# Side-chain replacements in a nanobody against a DUF2934 protein

The target was a bacterial DUF2934 domain-containing protein: MPAKKESSRKSTAKKVASTARKTKKPDLQEFLDRVEKRAYELYQERMITGAPGDDISDWFHAENEIKKMYKL

The starting nanobody, numbered sequentially along its chain, was: QVQLVESGGGLVQAGGSLRLSCAASERGVLGFIIGWFRQAPGKEREFVAAIKGYKGTTDYADSVKGRFTISRDNNKNTISLQMNSLKPEDTAVYYCAAVGPFRNARRPESYGHWGQGTQVTVSS

The predicted pose of the binder on its target:
Amino acid sequence: MPAKKESSRKSTAKKVASTARKTKKPDLQEFLDRVEKRAYELYQERMITGAPGDDISDWFHAENEIKKMYKL
Amino acid sequence: QVQLVESGGGLVQAGGSLRLSCAASERGVLGFIIGWFRQAPGKEREFVAAIKGYKGTTDYADSVKGRFTISRDNNKNTISLQMNSLKPEDTAVYYCAAVGPFRNARRPESYGHWGQGTQVTVSS
């Protein structure tokens, strides 16, 4: 149970906090580190499954995902 | 998708300098390995230099270390190869190429995107 009746305000703040922590502006290095990690996951998935695509596309797909996460 | 266009080739006397440029069609090549390769008549395409990832780590073939410098411009769309102290042995068609950051930068087989090449001729 929330600490008080204004927990709906806390729920709104929690919604913003949980989503906003990923939508806060990261510094450029943090952003690029996240993109690189995600790009590596996509690259590995293609290597394992044999799915079509190329390395350059993995990077751009990862970049788009991370941008959406941060609402950039 | 990614298109690469080389420029800056030409004829130069031994000891001279040239600066090659590789323009990429996509804004920002921060996540790529961009490599320069060269091919002389009758020879296989050989690695020259690469700049890797957003950190910009560089790698050079032994034959060009200290003479060639690979760099990235401010907008990250153009990769340059400054070639100093040129020798007749540097005569070749020079290609830029792009691949993702998790491949071996020295292997031409790793690269999926290639420019059309620019001729460099070094006269003795």

All structures and outcomes here were computed rather than measured, so read each effect on binding as a prediction.

1. The first design combined p.Leu30Thr and p.Phe32Leu in CDR1. Binder Leu30 had rested against target Leu32, and binder Phe32 against target Ile56, Trp59 and Phe60. The pair was predicted to be an improvement, and this design became the incumbent. Thr30 made no lasting contact, while binder Leu32 kept Ile56 and Trp59. Binder Arg27 now reached target Phe60, and binder His113 reached Ile56. Smaller side chains may have let their neighbors settle closer, though neither replacement was tested alone.

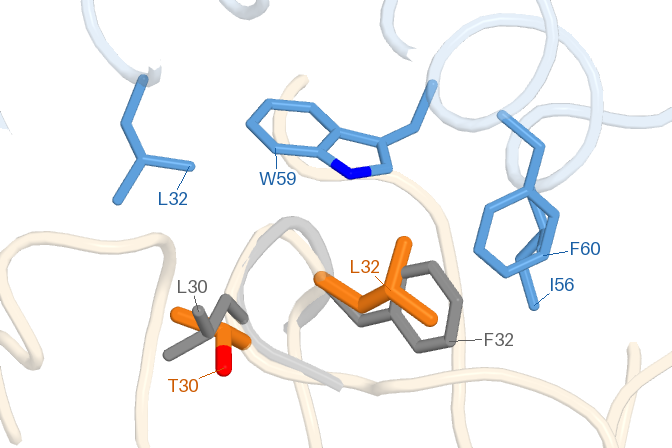
Replacements p.Phe32Leu and p.Leu30Thr, with old side chains in gray, new ones in orange, and target Leu32, Ile56, Trp59 and Phe60 in blue. In every panel, a dashed line is a polar contact in that particular model; only those that persist from model to model count as bonds in the text.

2. Next came p.Gly31His and p.Tyr54Phe. Gly31 had grazed target Trp59, while Tyr54 in CDR2 had lain against target Leu32, Asp33 and Glu36, hydrogen bonding to Asp33. The variant was expected to bind far less tightly than the incumbent. His31 and binder Pro101 leaned on Trp59, but the nanobody shifted, Phe54 kept only target Leu32, and binder Arg27 left Phe60. Either the added bulk at 31 or the missing hydroxyl at 54 could have contributed.

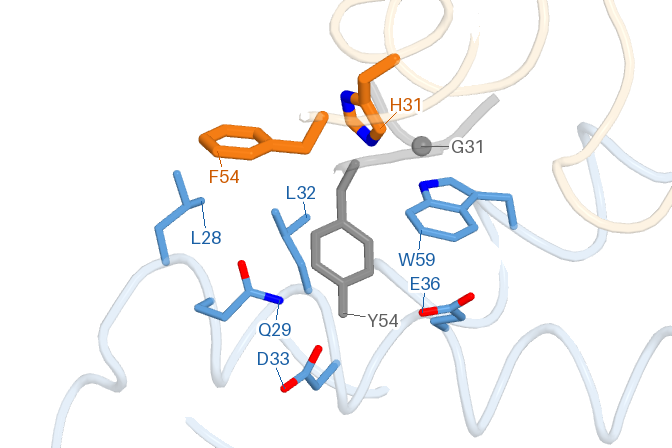
Replacements p.Tyr54Phe and p.Gly31His with target Leu28, Gln29, Leu32, Asp33, Glu36 and Trp59.

3. The replacements p.Arg27Gln and p.Gly31Phe changed the CDR1 arginine lying on target Phe60 and the glycine beside target Trp59. For predicted binding, they were strongly detrimental. Phe31 reached target Ile56, Trp59 and Phe60, but Gln27 found no stable partner, binder Leu32 lost Trp59, and binder Tyr54 stopped resting against Asp33. The new ring may have competed for a surface the loop already covered.

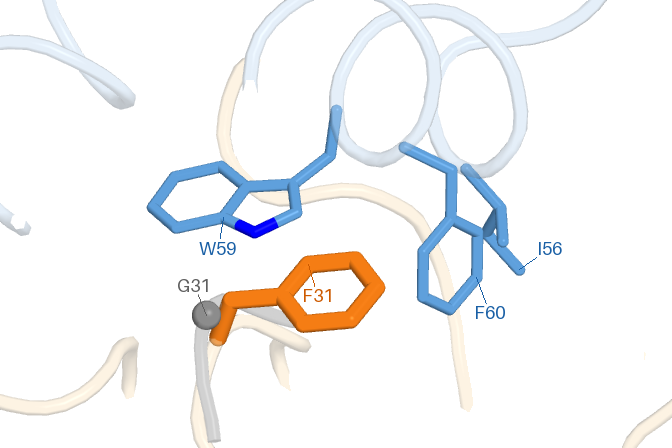
Replacement p.Gly31Phe with target Ile56, Trp59 and Phe60.

4. In CDR3, p.Phe102Asp exchanged a ring that had nestled among target Glu36, Ala39, Tyr40 and Tyr43. This was likely a major setback. Modeling gave no reliable bound arrangement. Aspartate probably gave up a broad nonpolar contact while bringing a negative charge near Glu36.

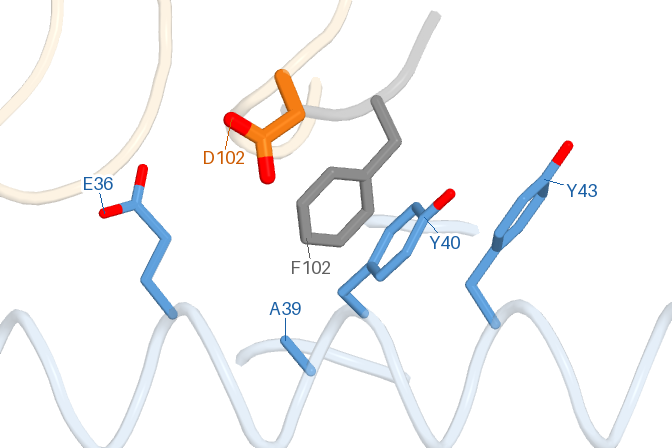
Replacement p.Phe102Asp with target Glu36, Ala39, Tyr40 and Tyr43.

5. This design carried p.Gly28Asp, p.Gly31Leu and p.Tyr54Lys. The glycines had brushed target Phe60 and Trp59, respectively, and Tyr54 had engaged target Leu32, Asp33 and Glu36. The variant was predicted to bind much more weakly than the incumbent. Its placement was too uncertain for contacts to explain why. Glycine permits backbone shapes that other residues resist, so a distorted CDR1 was one possibility.

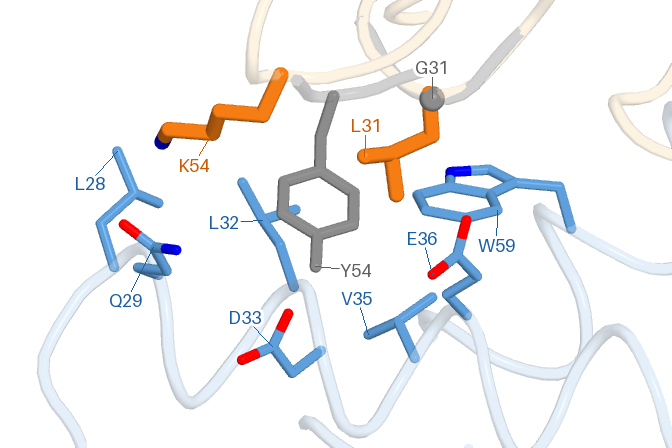
Replacements p.Tyr54Lys and p.Gly31Leu, laid onto the earlier design's pose, with target Leu28, Gln29, Leu32, Asp33, Val35, Glu36 and Trp59.

6. The single replacement p.Leu32His altered the binder leucine that sat on target Ile56 and Trp59. As far as modeled binding went, it was detrimental. His32 touched both residues and added target Phe60, so the contacts alone did not explain the loss. A polar ring may have paid a price for shedding water against this hydrophobic patch.

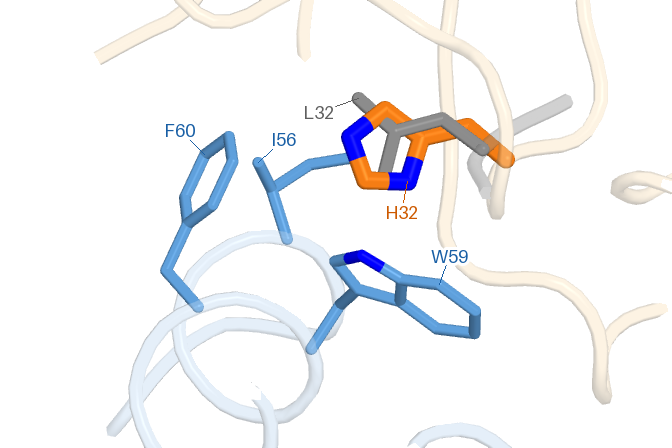
Replacement p.Leu32His with target Ile56, Trp59 and Phe60.

7. Here p.Arg27Lys joined p.Gly100Ala and p.Pro101Ala. Arg27 had lain on target Phe60, while in CDR3 Gly100 had skimmed target Asp55 and Ile56, and Pro101 had skimmed Trp59. The combination was likely a large setback. Ala100 met Asp55 with a backbone hydrogen bond and Ala101 touched target Glu36, but Lys27 disengaged, the nanobody moved, and binder Phe102 lost Glu36 and Ala39. Reshaping the glycine-proline segment may have displaced the neighboring ring.

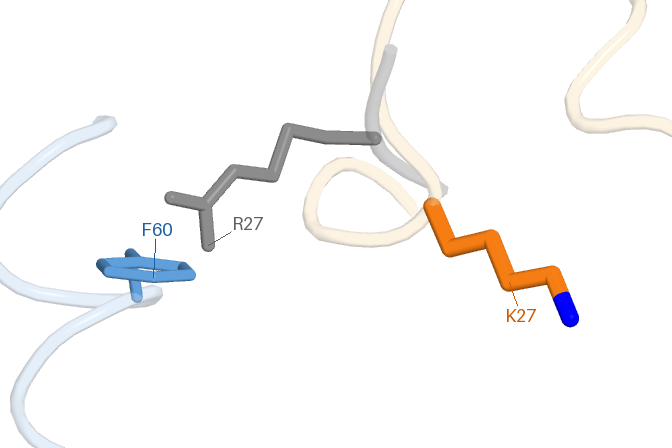
Replacement p.Arg27Lys with target Phe60.

8. With p.Tyr54His, a smaller ring replaced the tyrosine that had touched target Leu32 and Glu36 and hydrogen bonded to Asp33. The variant was expected to bind about as well as the incumbent, and it was not carried forward. His54 preserved those contacts and added a hydrogen bond to target Gln29. Binder Arg27 gained a salt bridge to Glu63, and binder Pro101 settled on Trp59. One polar aromatic apparently stood in for another, with no net gain from the extra contacts.

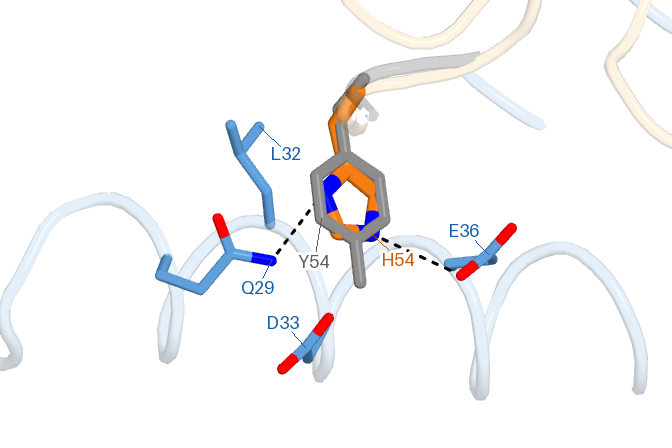
Replacement p.Tyr54His with target Gln29, Leu32, Asp33 and Glu36.

9. The replacement p.Gly31Arg put a long, charged side chain where glycine had only grazed target Trp59. For computed binding, it was highly detrimental. Arg31 reached target Leu32, while binder Arg27 came off Phe60. Because this replacement stood alone, it suggested that position 31 needed the small size or backbone freedom of glycine.

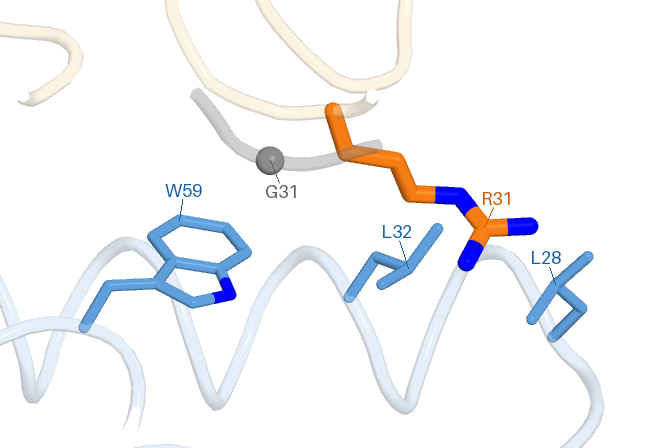
Replacement p.Gly31Arg with target Leu28, Leu32 and Trp59.

10. This design combined p.Leu32Phe, p.Tyr54Leu and p.Gly100Arg. Binder Leu32 had covered target Ile56 and Trp59, Tyr54 had met target Leu32, Asp33 and Glu36, and Gly100 had lightly touched target Asp55 and Ile56. The set was likely a severe setback. No dependable complex emerged, leaving the cause unresolved. Phe32 had been accommodated in the starting design, which cast more suspicion on the other replacements or their combination.

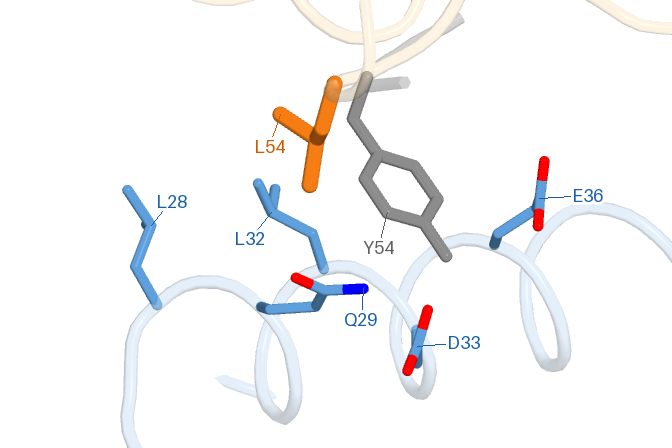
Replacement p.Tyr54Leu, laid onto the earlier design's pose, with target Leu28, Gln29, Leu32, Asp33 and Glu36.

11. With p.Leu32Ser, the binder side chain on target Ile56 and Trp59 became small and polar. The variant was predicted to bind less tightly than the incumbent. Ser32 scarcely reached Ile56. Elsewhere, binder Tyr54 gained a hydrogen bond to Glu36, and binder Arg27 approached the like charge of target Lys67. Together with the histidine result, this suggested that the patch preferred a nonpolar partner long enough to cover it.

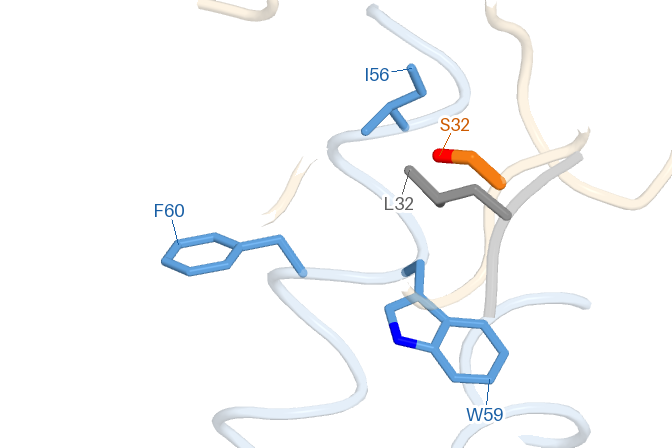
Replacement p.Leu32Ser with target Ile56, Trp59 and Phe60.

12. The replacement p.Pro101Ser changed a CDR3 proline in faint contact with target Trp59. In terms of predicted binding, it was detrimental. Ser101 formed a hydrogen bond to target Glu36, which evidently did not compensate. Proline restricts the backbone, and its value may have lain in holding the loop ready for binding.

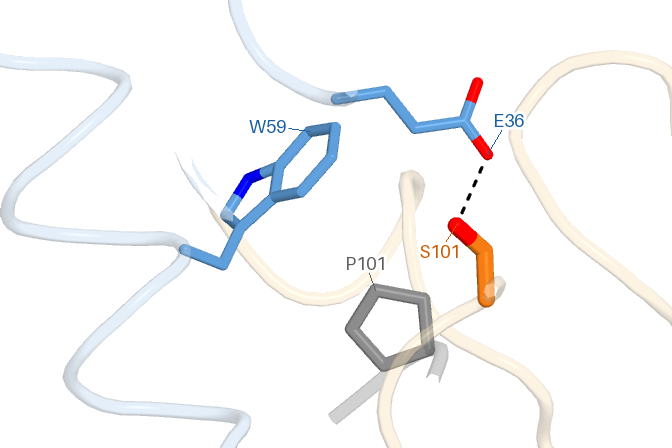
Replacement p.Pro101Ser with target Glu36 and Trp59.

13. Next, p.Gly31Ala and p.Gly100Asn added side chains where Gly31 had brushed target Trp59 and Gly100 had brushed target Asp55 and Ile56. The pair was likely a major setback. Ala31 still hardly touched Trp59, whereas Asn100 lay against Asp55 and Trp59 and hydrogen bonded to Asp55. The nanobody shifted: its Val29 reached Phe60 and its Lys52 and Tyr54 made polar links to Glu36, but its Arg27 lost Phe60 and its Phe102 lost Glu36. Even a methyl group at 31 may have disturbed the fit, although Asn100 could not be ruled out.

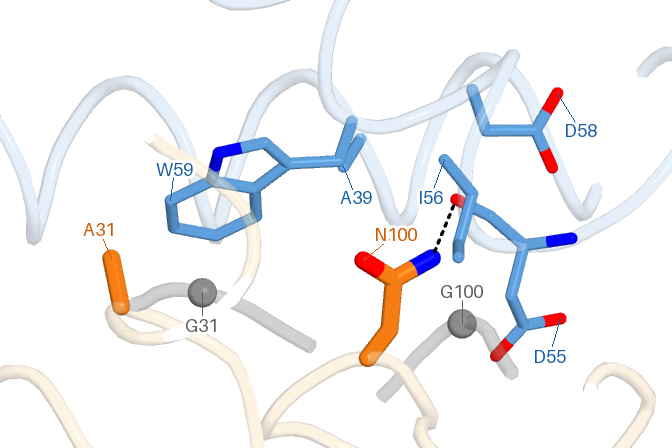
Replacements p.Gly100Asn and p.Gly31Ala with target Ala39, Asp55, Ile56, Asp58 and Trp59.

14. On its own, p.Gly100Met lengthened the residue that had skimmed target Asp55 and Ile56. The variant was expected to bind more tightly than the incumbent, and it took over that role. Met100 lay against target Ala39, Asp55 and Asp58. Binder Val2 reached Phe60, and binder Arg27 formed a salt bridge with Glu63 while nearing Lys67, though binder Tyr54 let go of Asp33 and Glu36. The flexible, uncharged side chain probably filled space that glycine had left empty.

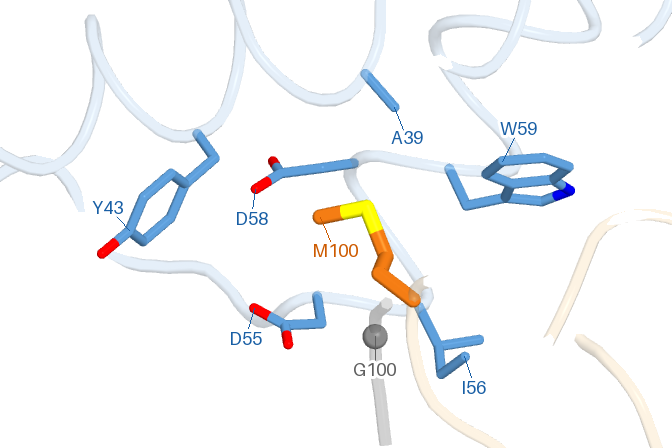
Replacement p.Gly100Met with target Ala39, Tyr43, Asp55, Ile56, Asp58 and Trp59.

15. The new incumbent received p.Leu32Pro, p.Ala98Tyr and p.Ser110Thr. Binder Leu32 had rested on target Ile56 and Trp59, Ala98 had just reached Ile56, and Ser110 had lacked a regular partner. As far as computed binding went, the trio was strongly detrimental. The nanobody could not be placed with confidence. Proline may have bent CDR1, or tyrosine may have crowded the base of CDR3, but no contacts were available to decide.

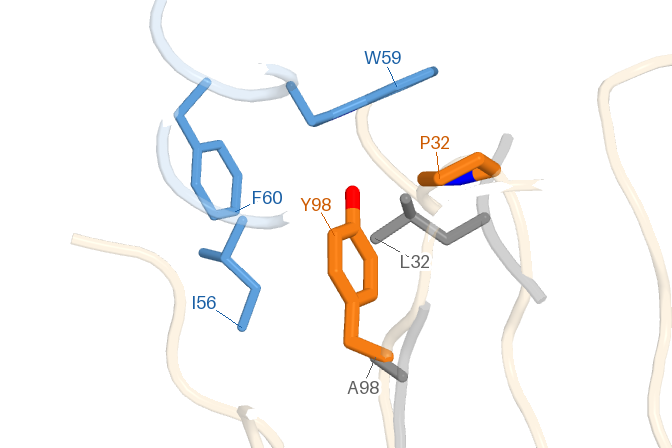
Replacements p.Leu32Pro and p.Ala98Tyr with target Ile56, Trp59 and Phe60.

16. Within CDR3, p.Val99Thr, p.Met100Pro and p.Arg103Lys came together. Val99 had grazed target Asp55 and Ile56, Met100 had touched target Ala39, Asp55 and Asp58, and Arg103 had leaned on target Tyr43 while forming a salt bridge with Asp55. The set was predicted to be an improvement and became the incumbent. Thr99 only brushed Ile56, Pro100 sat against Asp55 and Trp59, and Lys103 kept the salt bridge. Binder Phe102 also picked up contact with Ala39. Consecutive prolines may have stiffened the loop in a suitable shape, but no replacement could be credited separately.

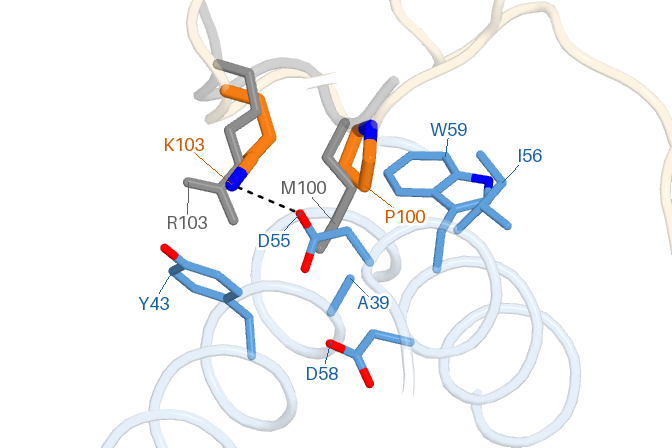
Replacements p.Met100Pro and p.Arg103Lys with target Ala39, Tyr43, Asp55, Ile56, Asp58 and Trp59.

17. This design carried p.Arg27Gln, p.Tyr54Arg and p.Phe102Trp. Arg27 had engaged target Phe60, Glu63 and Asn64, Tyr54 had come to lie on target Leu28, Gln29 and Leu32, and Phe102 had covered target Ala39, Tyr40 and Tyr43. The variant was expected to bind far more weakly than the incumbent. Trp102 kept its predecessor's partners and added target Glu36, but Gln27 held nothing steadily and Arg54 retained only Gln29. The losses in CDR1 and CDR2 may have dominated, leaving tryptophan's own effect unknown.

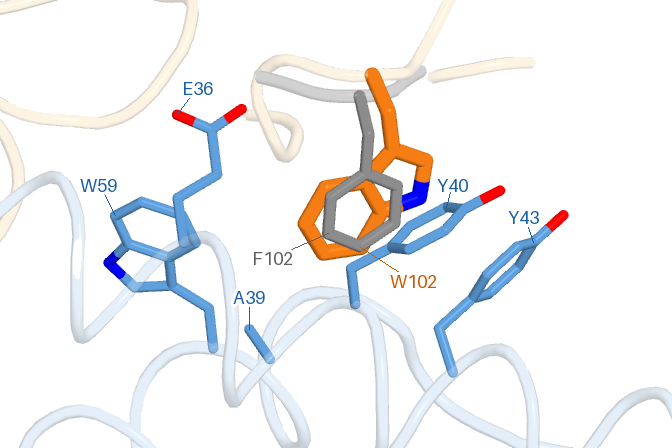
Replacement p.Phe102Trp with target Glu36, Ala39, Tyr40, Tyr43 and Trp59.

18. Here p.Thr30Pro accompanied p.Leu32Val and p.Phe102Ile. Thr30 had by now settled on target Leu32, binder Leu32 had touched target Ile56 and Trp59, and Phe102 had touched target Ala39, Tyr40 and Tyr43. For modeled binding, the combination was severely detrimental. No trustworthy arrangement was found, so the cause stayed open. Valine and isoleucine branch near the backbone and may have fitted poorly despite being hydrophobic.

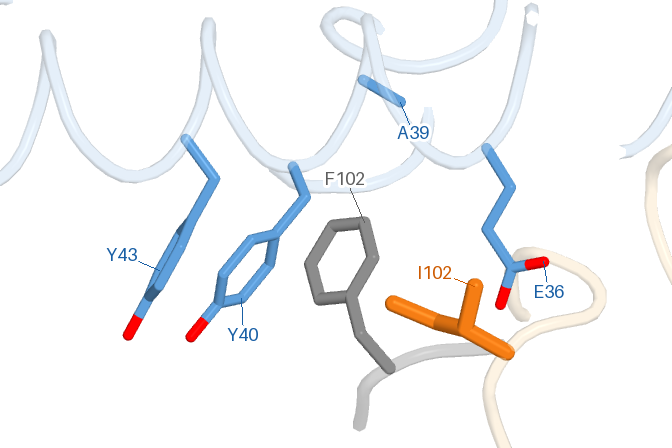
Replacement p.Phe102Ile with target Glu36, Ala39, Tyr40 and Tyr43.

19. The replacements p.Thr30Phe, p.Pro101Leu and p.Phe102Tyr each added bulk. Thr30 had met target Leu32, Pro101 had met target Glu36 and Trp59, and Phe102 had met target Ala39, Tyr40 and Tyr43. Together they were likely a large setback. The modeled complex was too uncertain to supply new contacts. Crowding and the loss of proline's restraint were both plausible causes.

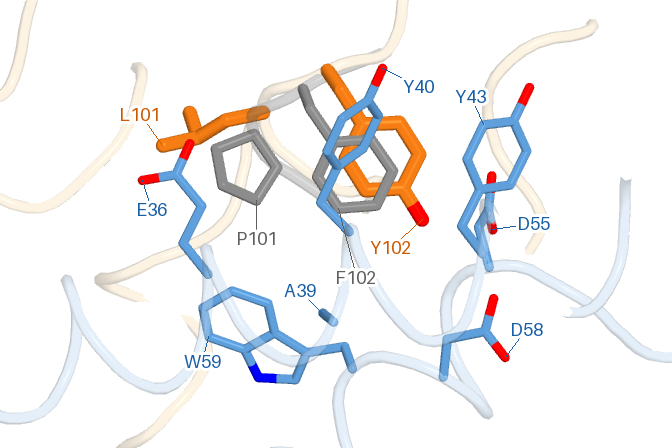
Replacements p.Phe102Tyr and p.Pro101Leu with target Glu36, Ala39, Tyr40, Tyr43, Asp55, Asp58 and Trp59.

Design 16 was the best overall, with a confidently modeled interface and far better predicted binding than the starting nanobody. It carried p.Leu30Thr, p.Phe32Leu, p.Val99Thr, p.Gly100Pro and p.Arg103Lys.

Its sequence was: QVQLVESGGGLVQAGGSLRLSCAASERGVTGLIIGWFRQAPGKEREFVAAIKGYKGTTDYADSVKGRFTISRDNNKNTISLQMNSLKPEDTAVYYCAATPPFKNARRPESYGHWGQGTQVTVSS

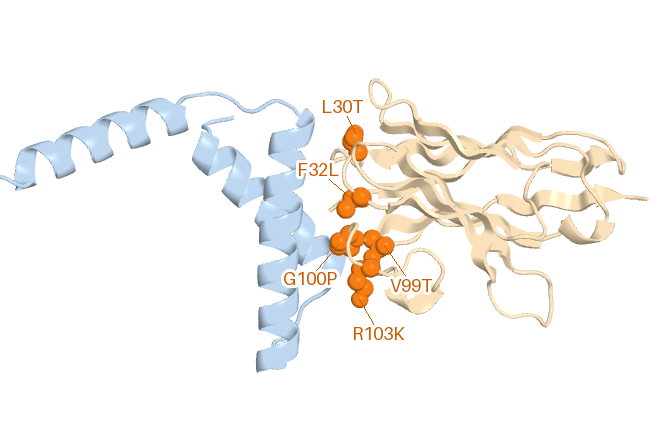
The whole final complex, with the target in pale blue, the binder in pale orange, and side chains that differ from the start as orange spheres.

Against this helical site, the predictions favored a CDR3 that placed phenylalanine at 102 on target Ala39, Tyr40 and Tyr43, and a positive side chain at 103 beside target Asp55. They favored proline at 101, against target Glu36 and Trp59. Position 100 had room for more than glycine: methionine helped alone, and proline belonged to the best combination.

In CDR1, they favored leucine at 32 on target Ile56 and Trp59, with glycine kept at 31. The best design also rested Thr30 on target Leu32 and used Arg27 to lie on target Phe60, pair with Glu63 and hydrogen bond to Asn64, though neither position was varied alone. In CDR2, a polar aromatic at 54, either tyrosine or histidine, suited the surface around target Leu32.

The predictions argued against polar residues at binder position 32, serine at 101 and, most strongly, aspartate at 102 or arginine at 31. Every other design that replaced binder Arg27, Gly31 or Phe102 also fared much worse, although accompanying replacements may have shared the blame. Added contacts and hydrogen bonds were not enough in themselves, particularly when established contacts were lost in exchange.